Nanobody variants against an HPt domain-containing protein from Frigidibacter

The target was an HPt domain-containing protein from Frigidibacter, with this sequence: MIASRLSALRIRFLDVLEGRLTEVELLRDRLDMGDRSEESRVESVRAICFAAHKTLGVAATLGFADLGMLSQRVELAATDYLDRREPPTTARMVVALTDDMLDEMALILARAGR

The starting nanobody, numbered sequentially along its chain, was: EVKLVESGGGLVQPGGSLRLSCAASGSNIILYTMGWYRQTPGKQRDLVADISILGRTNYGDSVKGRFTISRDNTKNTVYLQMNSLKPEDTAVYYCYGLDKSGDEYWGQGTQVTVSS

In silico complex, binder last:
Amino acid sequence: MIASRLSALRIRFLDVLEGRLTEVELLRDRLDMGDRSEESRVESVRAICFAAHKTLGVAATLGFADLGMLSQRVELAATDYLDRREPPTTARMVVALTDDMLDEMALILARAGR
Amino acid sequence: EVKLVESGGGLVQPGGSLRLSCAASGSNIILYTMGWYRQTPGKQRDLVADISILGRTNYGDSVKGRFTISRDNTKNTVYLQMNSLKPEDTAVYYCYGLDKSGDEYWGQGTQVTVSS
């Protein structure tokens, strides 16, 4: 029925979110290390941007409005960084917004018993 | 809506320490990312440090290892411990808060001057 499909969708999203949290934490830590090359920083920001984009697309649909909003802010900041827009978005700004998104993921998972 | 008031700025010698406080009112900061920016005349505001709701911290490269951000949600206050101060740390320091809706809140700033 429709209700059981929505429950299955939510369960699958939470499984995906557990893996994404771990992946993004690693990328965030790599970005936070000040001695990494510009190529490494760009690679990490691009991967964070992609993870935020995928999270935004599903979070709003499944009723995780705060996560959707935080993911959008990460995607926008990461895009600004990658496009080298003025005034410049720094890697530290991307880290800060990523931390907000990571915290919301952790809170959602905790509320769901994960 | 939160109101932020900084204190603890002043004049200090190179190598000295200061502790800035940011007292919040109007809302509980437990649901806010909090932080500190600084600005020198003619320059844009620079991130000094921030601290997420669950306590993840992020520091500007020039202050990492010397400054420590902390939050005390029971006192609705954020702190910046500044050690090994240098003349280049001279700036106006602003407390900053960000709620989950993306709204930004700023204090009035407190002057820190590091000089002989």

All structures and binding effects described here came from computation, and none was measured.

The first variant, R56Q in the binder's CDR2, was predicted to bind far more weakly than the starting design. R56 had formed salt bridges with the target's E25 and D103 and packed against its D99 and L102. With glutamine, no reliable pose emerged, which suggests that this acidic patch needs the charge and reach of arginine.

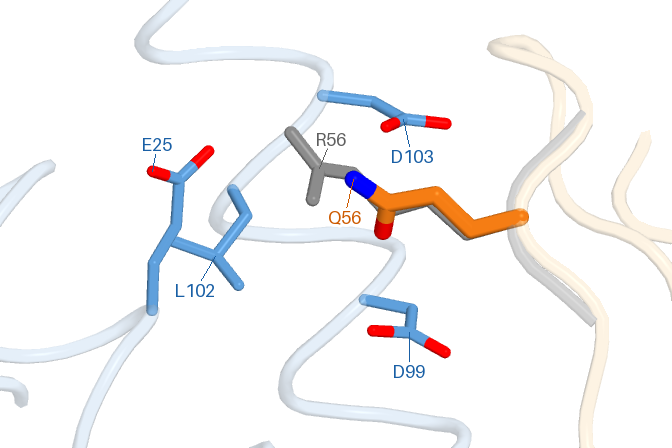
R56Q laid onto the earlier pose beside target E25, D99, L102 and D103, with the old side chain gray, the new one orange and target residues blue. Only one of the repeated predictions is pictured each time, with dashes for its possible hydrogen bonds; the text counts only contacts that most of the models share.

N58K, also in CDR2, was far inferior to the starting design by the score. N58 had hydrogen-bonded to the backbone of target R92 and rested against V95. The lysine variant could not be placed with confidence, possibly because it brought a positive charge near the target's R92 and R28.

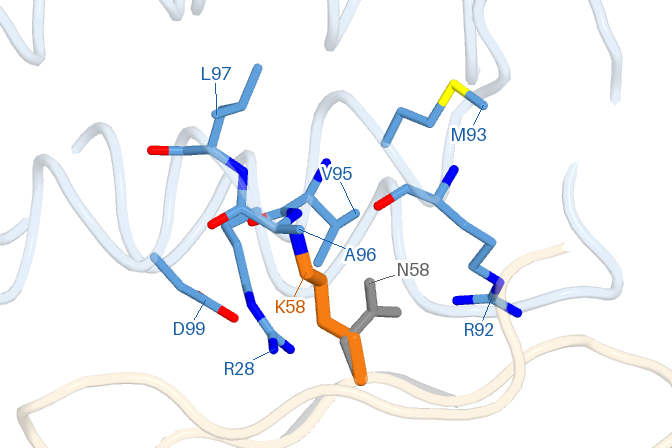
N58K laid onto the earlier pose, with target residues including R28, R92 and V95.

With N28T in CDR1, the modelled interface improved, and this variant became the best design so far. Neither asparagine nor threonine touched the target consistently. Elsewhere, binder Y32 and I53 gained packing against target D100 and D103, respectively. Binder K64 lost its salt bridge to target D32, and binder K100 moved away from both the target's attractive E104 and its repulsive R111. The loop may have settled differently, but these contacts do not clearly explain the gain.

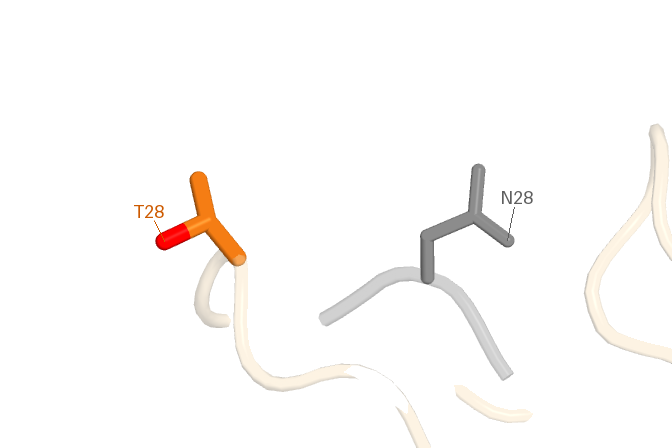
N28T with the old binder laid onto the new pose, and no target residue near enough to draw.

Y32N/L54I, spanning CDR1 and CDR2, was predicted to bind far more weakly than the N28T design and gave no dependable pose. Y32 had packed against target L70 and D100, while L54 had covered target D103 and L107 and made a backbone hydrogen bond to D103. Either the smaller asparagine or the differently branched isoleucine could have spoiled the fit.

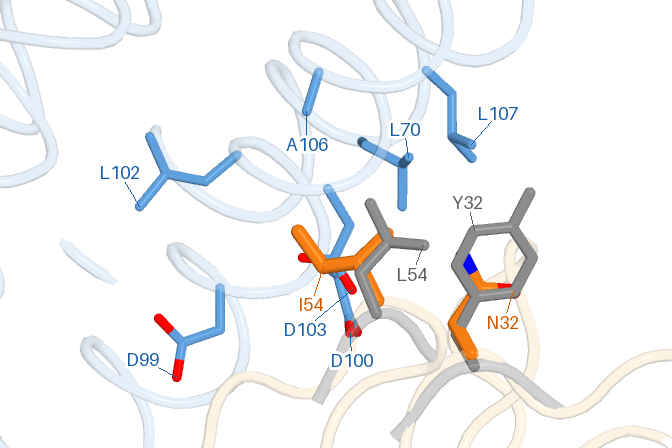
Y32N/L54I laid onto the earlier pose, with target residues including L70, D100, D103 and L107.

The modelled interface deteriorated sharply with D50E in CDR2. D50 had only grazed target A96, yet the glutamate variant had no convincing pose. So slight a contact explains little, although a longer acid may be hard to accommodate near the target's own acidic residues.

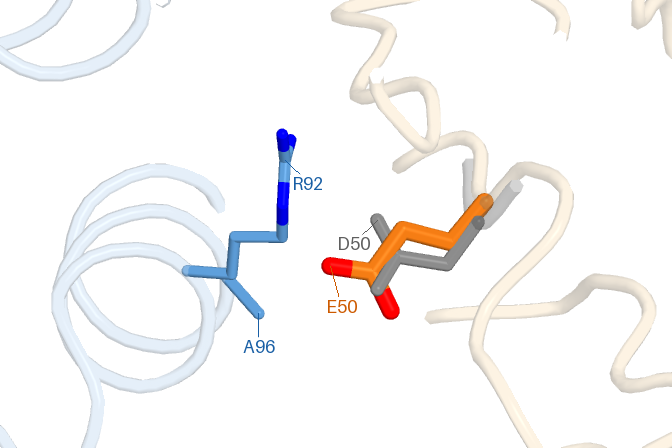
D50E beside target R92 and A96.

T33N in CDR1 was far inferior by the score. T33 had hydrogen-bonded to target D100, and the complex became uncertain when it was replaced. Asparagine can also donate hydrogen bonds, so the site probably depends on the size and placement of the small hydroxyl side chain.

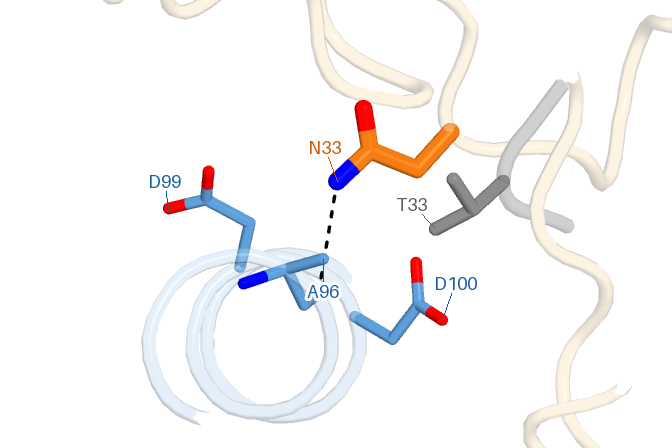
T33N beside target A96, D99 and D100.

Y96W in CDR3 was predicted to bind more tightly and joined N28T in the best design so far. The tyrosine had made no lasting contact, whereas the larger tryptophan reached target M93. Binder L98 also gained packing on M93, and binder K100 on target M69. The added nonpolar contact plausibly outweighed the costs: binder I53 lost its packing on target D103, binder N58 lost its bond to the backbone of target R92, and binder D50 came near the like charge of target D99.

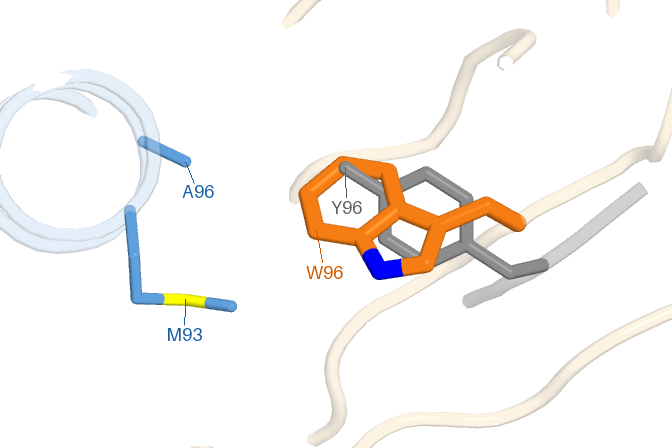
Y96W beside target M93 and A96.

G102T, also in CDR3, made the modelled interface deteriorate greatly, leaving no trustworthy pose. The glycine had just brushed target R73 and L97. A branched side chain may have crowded them, or the loop may need a backbone shape that glycine adopts more easily.

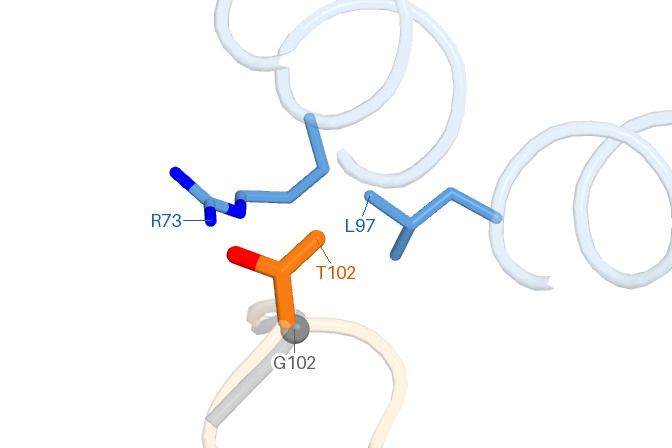
G102T laid onto the earlier pose beside target R73 and L97.

D50E, tried again on the N28T/Y96W design, was far inferior by the score. This time a pose was obtained, in which the glutamate packed on target A96 but, like the aspartate, lay close to target D99. The extra packing apparently did not compensate for holding a longer acid beside another negative charge.

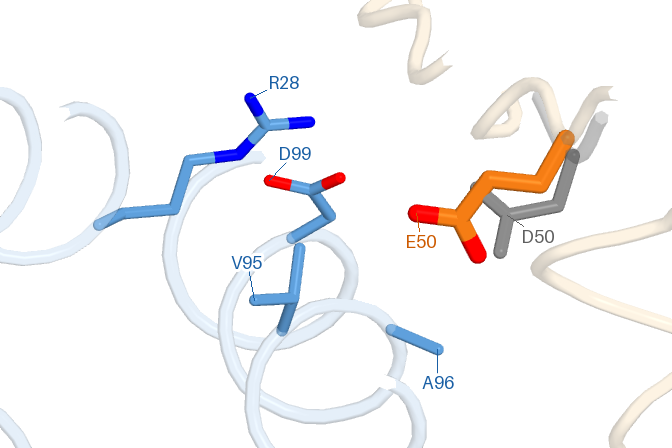
D50E among target R28, V95, A96 and D99.

Y32R in CDR1 improved the modelled interface and was added to the best design so far. Arginine kept the tyrosine's packing against target L70 and D100 and formed salt bridges with target D66 and E104. Binder T33 lost a hydrogen bond to the backbone of target A96, but a long, positive side chain appeared well matched to this mixture of nonpolar surface and acids.

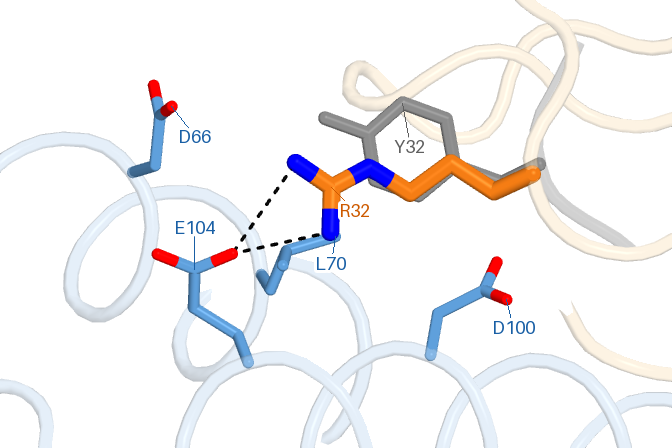
Y32R among target D66, L70, D100 and E104.

The CDR3 variant L98F was predicted to bind more weakly than the N28T/Y32R/Y96W design. Leucine had packed against target A96 and L97, while phenylalanine kept only L97. The flat, rigid ring probably followed this helix surface less closely.

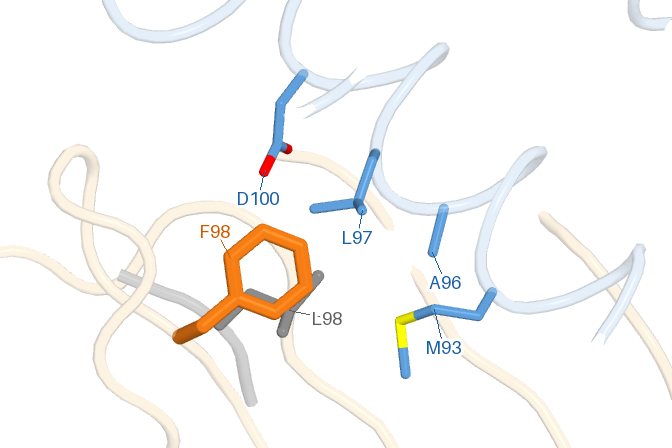
L98F beside target M93, A96, L97 and D100.

By the score, T33E in CDR1 was far inferior. T33 had hydrogen-bonded to target D100 through both its backbone and its side chain, and the glutamate variant had no credible pose. Like asparagine, glutamate was probably too large, and it would also direct a negative charge toward target D99 and D100.

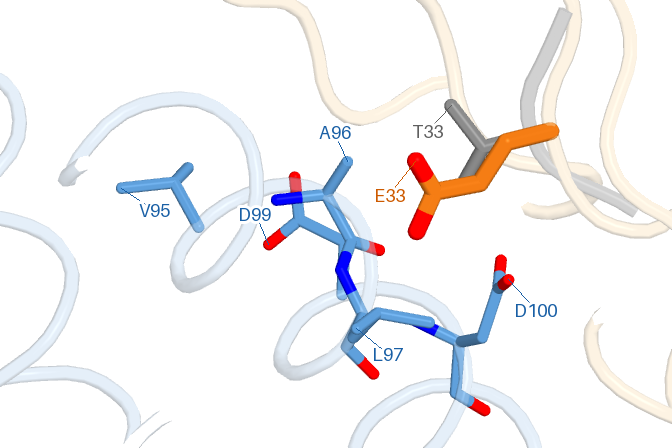
T33E laid onto the earlier pose, with target residues including A96, D99 and D100.

Under L54H in CDR2, the modelled interface deteriorated severely. The binder adopted a different pose, in which histidine hydrogen-bonded to target D99 and D103 and packed on both and on L102. Leucine's backbone bond to D103 and its packing on target L107 were gone, and the new polar contacts seem to have been a poor exchange.

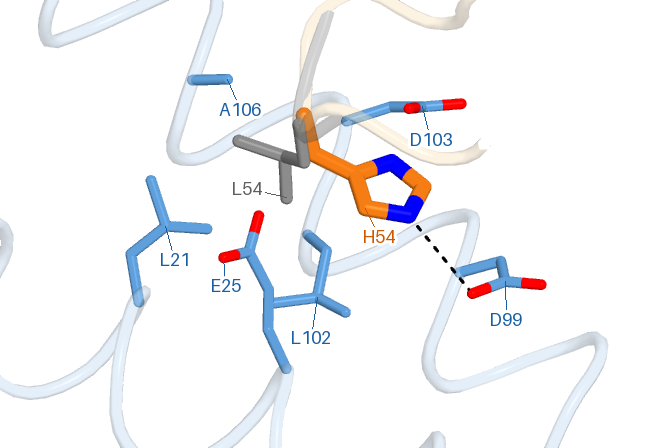
L54H with the old binder laid onto the new pose, showing target residues including D99, L102 and D103.

T33S/N58M, in CDR1 and CDR2, was superior by the score and became the best design so far. Serine kept both hydrogen bonds to target D100 and restored the one to the backbone of target A96. Methionine gave up asparagine's hydrogen bond to target R92 and packed against R92 as well as V95, while binder R56 gained packing on target E25. An uncharged, flexible side chain could plausibly lie along the arginine where lysine would be repelled, but this variant alone could not separate the two mutations.

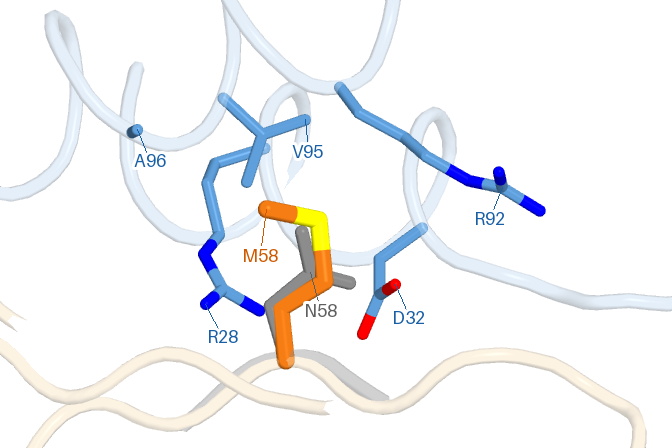
N58M among target R28, D32, R92, V95 and A96.

L54Y in CDR2 was predicted to bind far more weakly than the best design so far. Tyrosine retained the backbone bond and packing with target D103 but lost target L107, and binder R56 no longer packed on target E25. Both ring substitutions at this position had now lost L107, suggesting that leucine's fit against it matters.

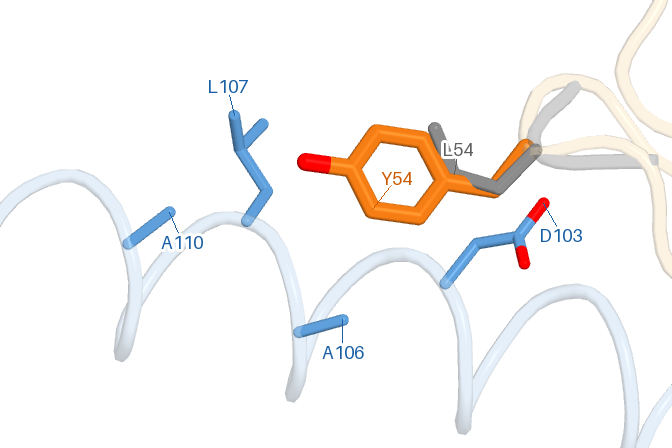
L54Y beside target D103, A106, L107 and A110.

Reverting the CDR1 serine with S33T left the score essentially unchanged, so S33 was kept. Threonine made the same hydrogen bonds to target D100 and the backbone of target A96. Because this variant retained M58, the earlier gain most likely came from N58M.

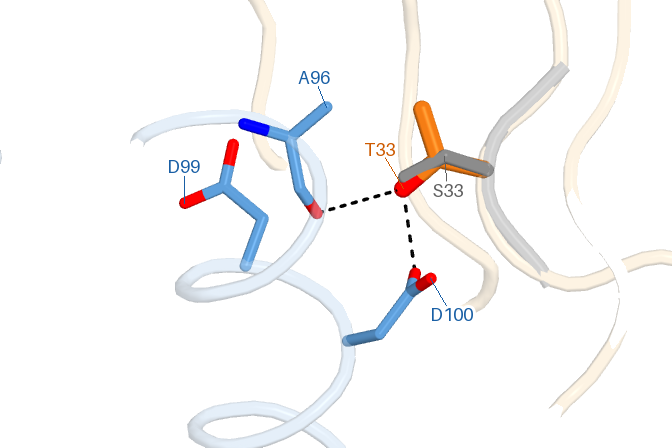
S33T beside target A96, D99 and D100.

The best design overall was N28T/Y32R/T33S/N58M/Y96W, which had a confidently modelled interface and was predicted to bind far more tightly than the start. Its sequence was: EVKLVESGGGLVQPGGSLRLSCAASGSTIILRSMGWYRQTPGKQRDLVADISILGRTMYGDSVKGRFTISRDNTKNTVYLQMNSLKPEDTAVYYCWGLDKSGDEYWGQGTQVTVSS

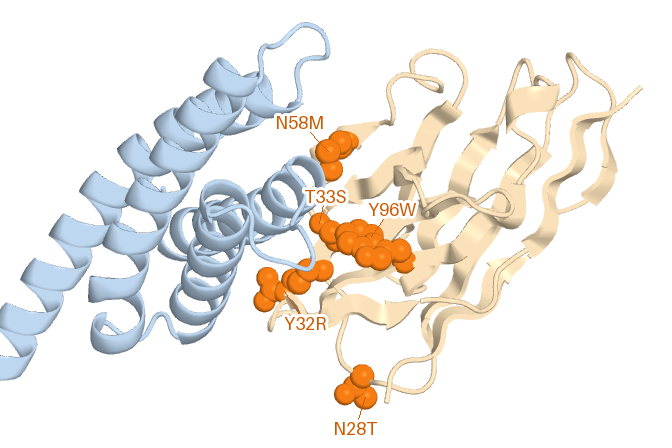
The final complex, with the target pale blue, the binder pale orange and the side chains that differ from the start as orange spheres.

For this target, the predictions favored a binder that combines positive charge at the acidic patches with well-fitted nonpolar side chains. Arginine suited binder position 56, against target E25 and D103, and position 32, against target D66 and E104. Position 33 called for serine or threonine to bond with target D100, while the binder's S52 and the backbone of its I53 and L54 held target D103. The preferred nonpolar contacts were leucine at 54 against target L107, methionine at 58 against target R92 and V95, tryptophan at 96 against target M93, and leucine at 98 against target M93, A96 and L97. Threonine at 28 was also favored, without a direct contact to explain it.

The predictions argued against neutral glutamine at binder position 56, lysine at 58, larger side chains at 33, rings at 54 or 98, and threonine in place of glycine at 102. Lengthening the acid at 50 was disfavored in both backgrounds. The binder's D50 remained near the like charge of target D99, and no neutral replacement was tested.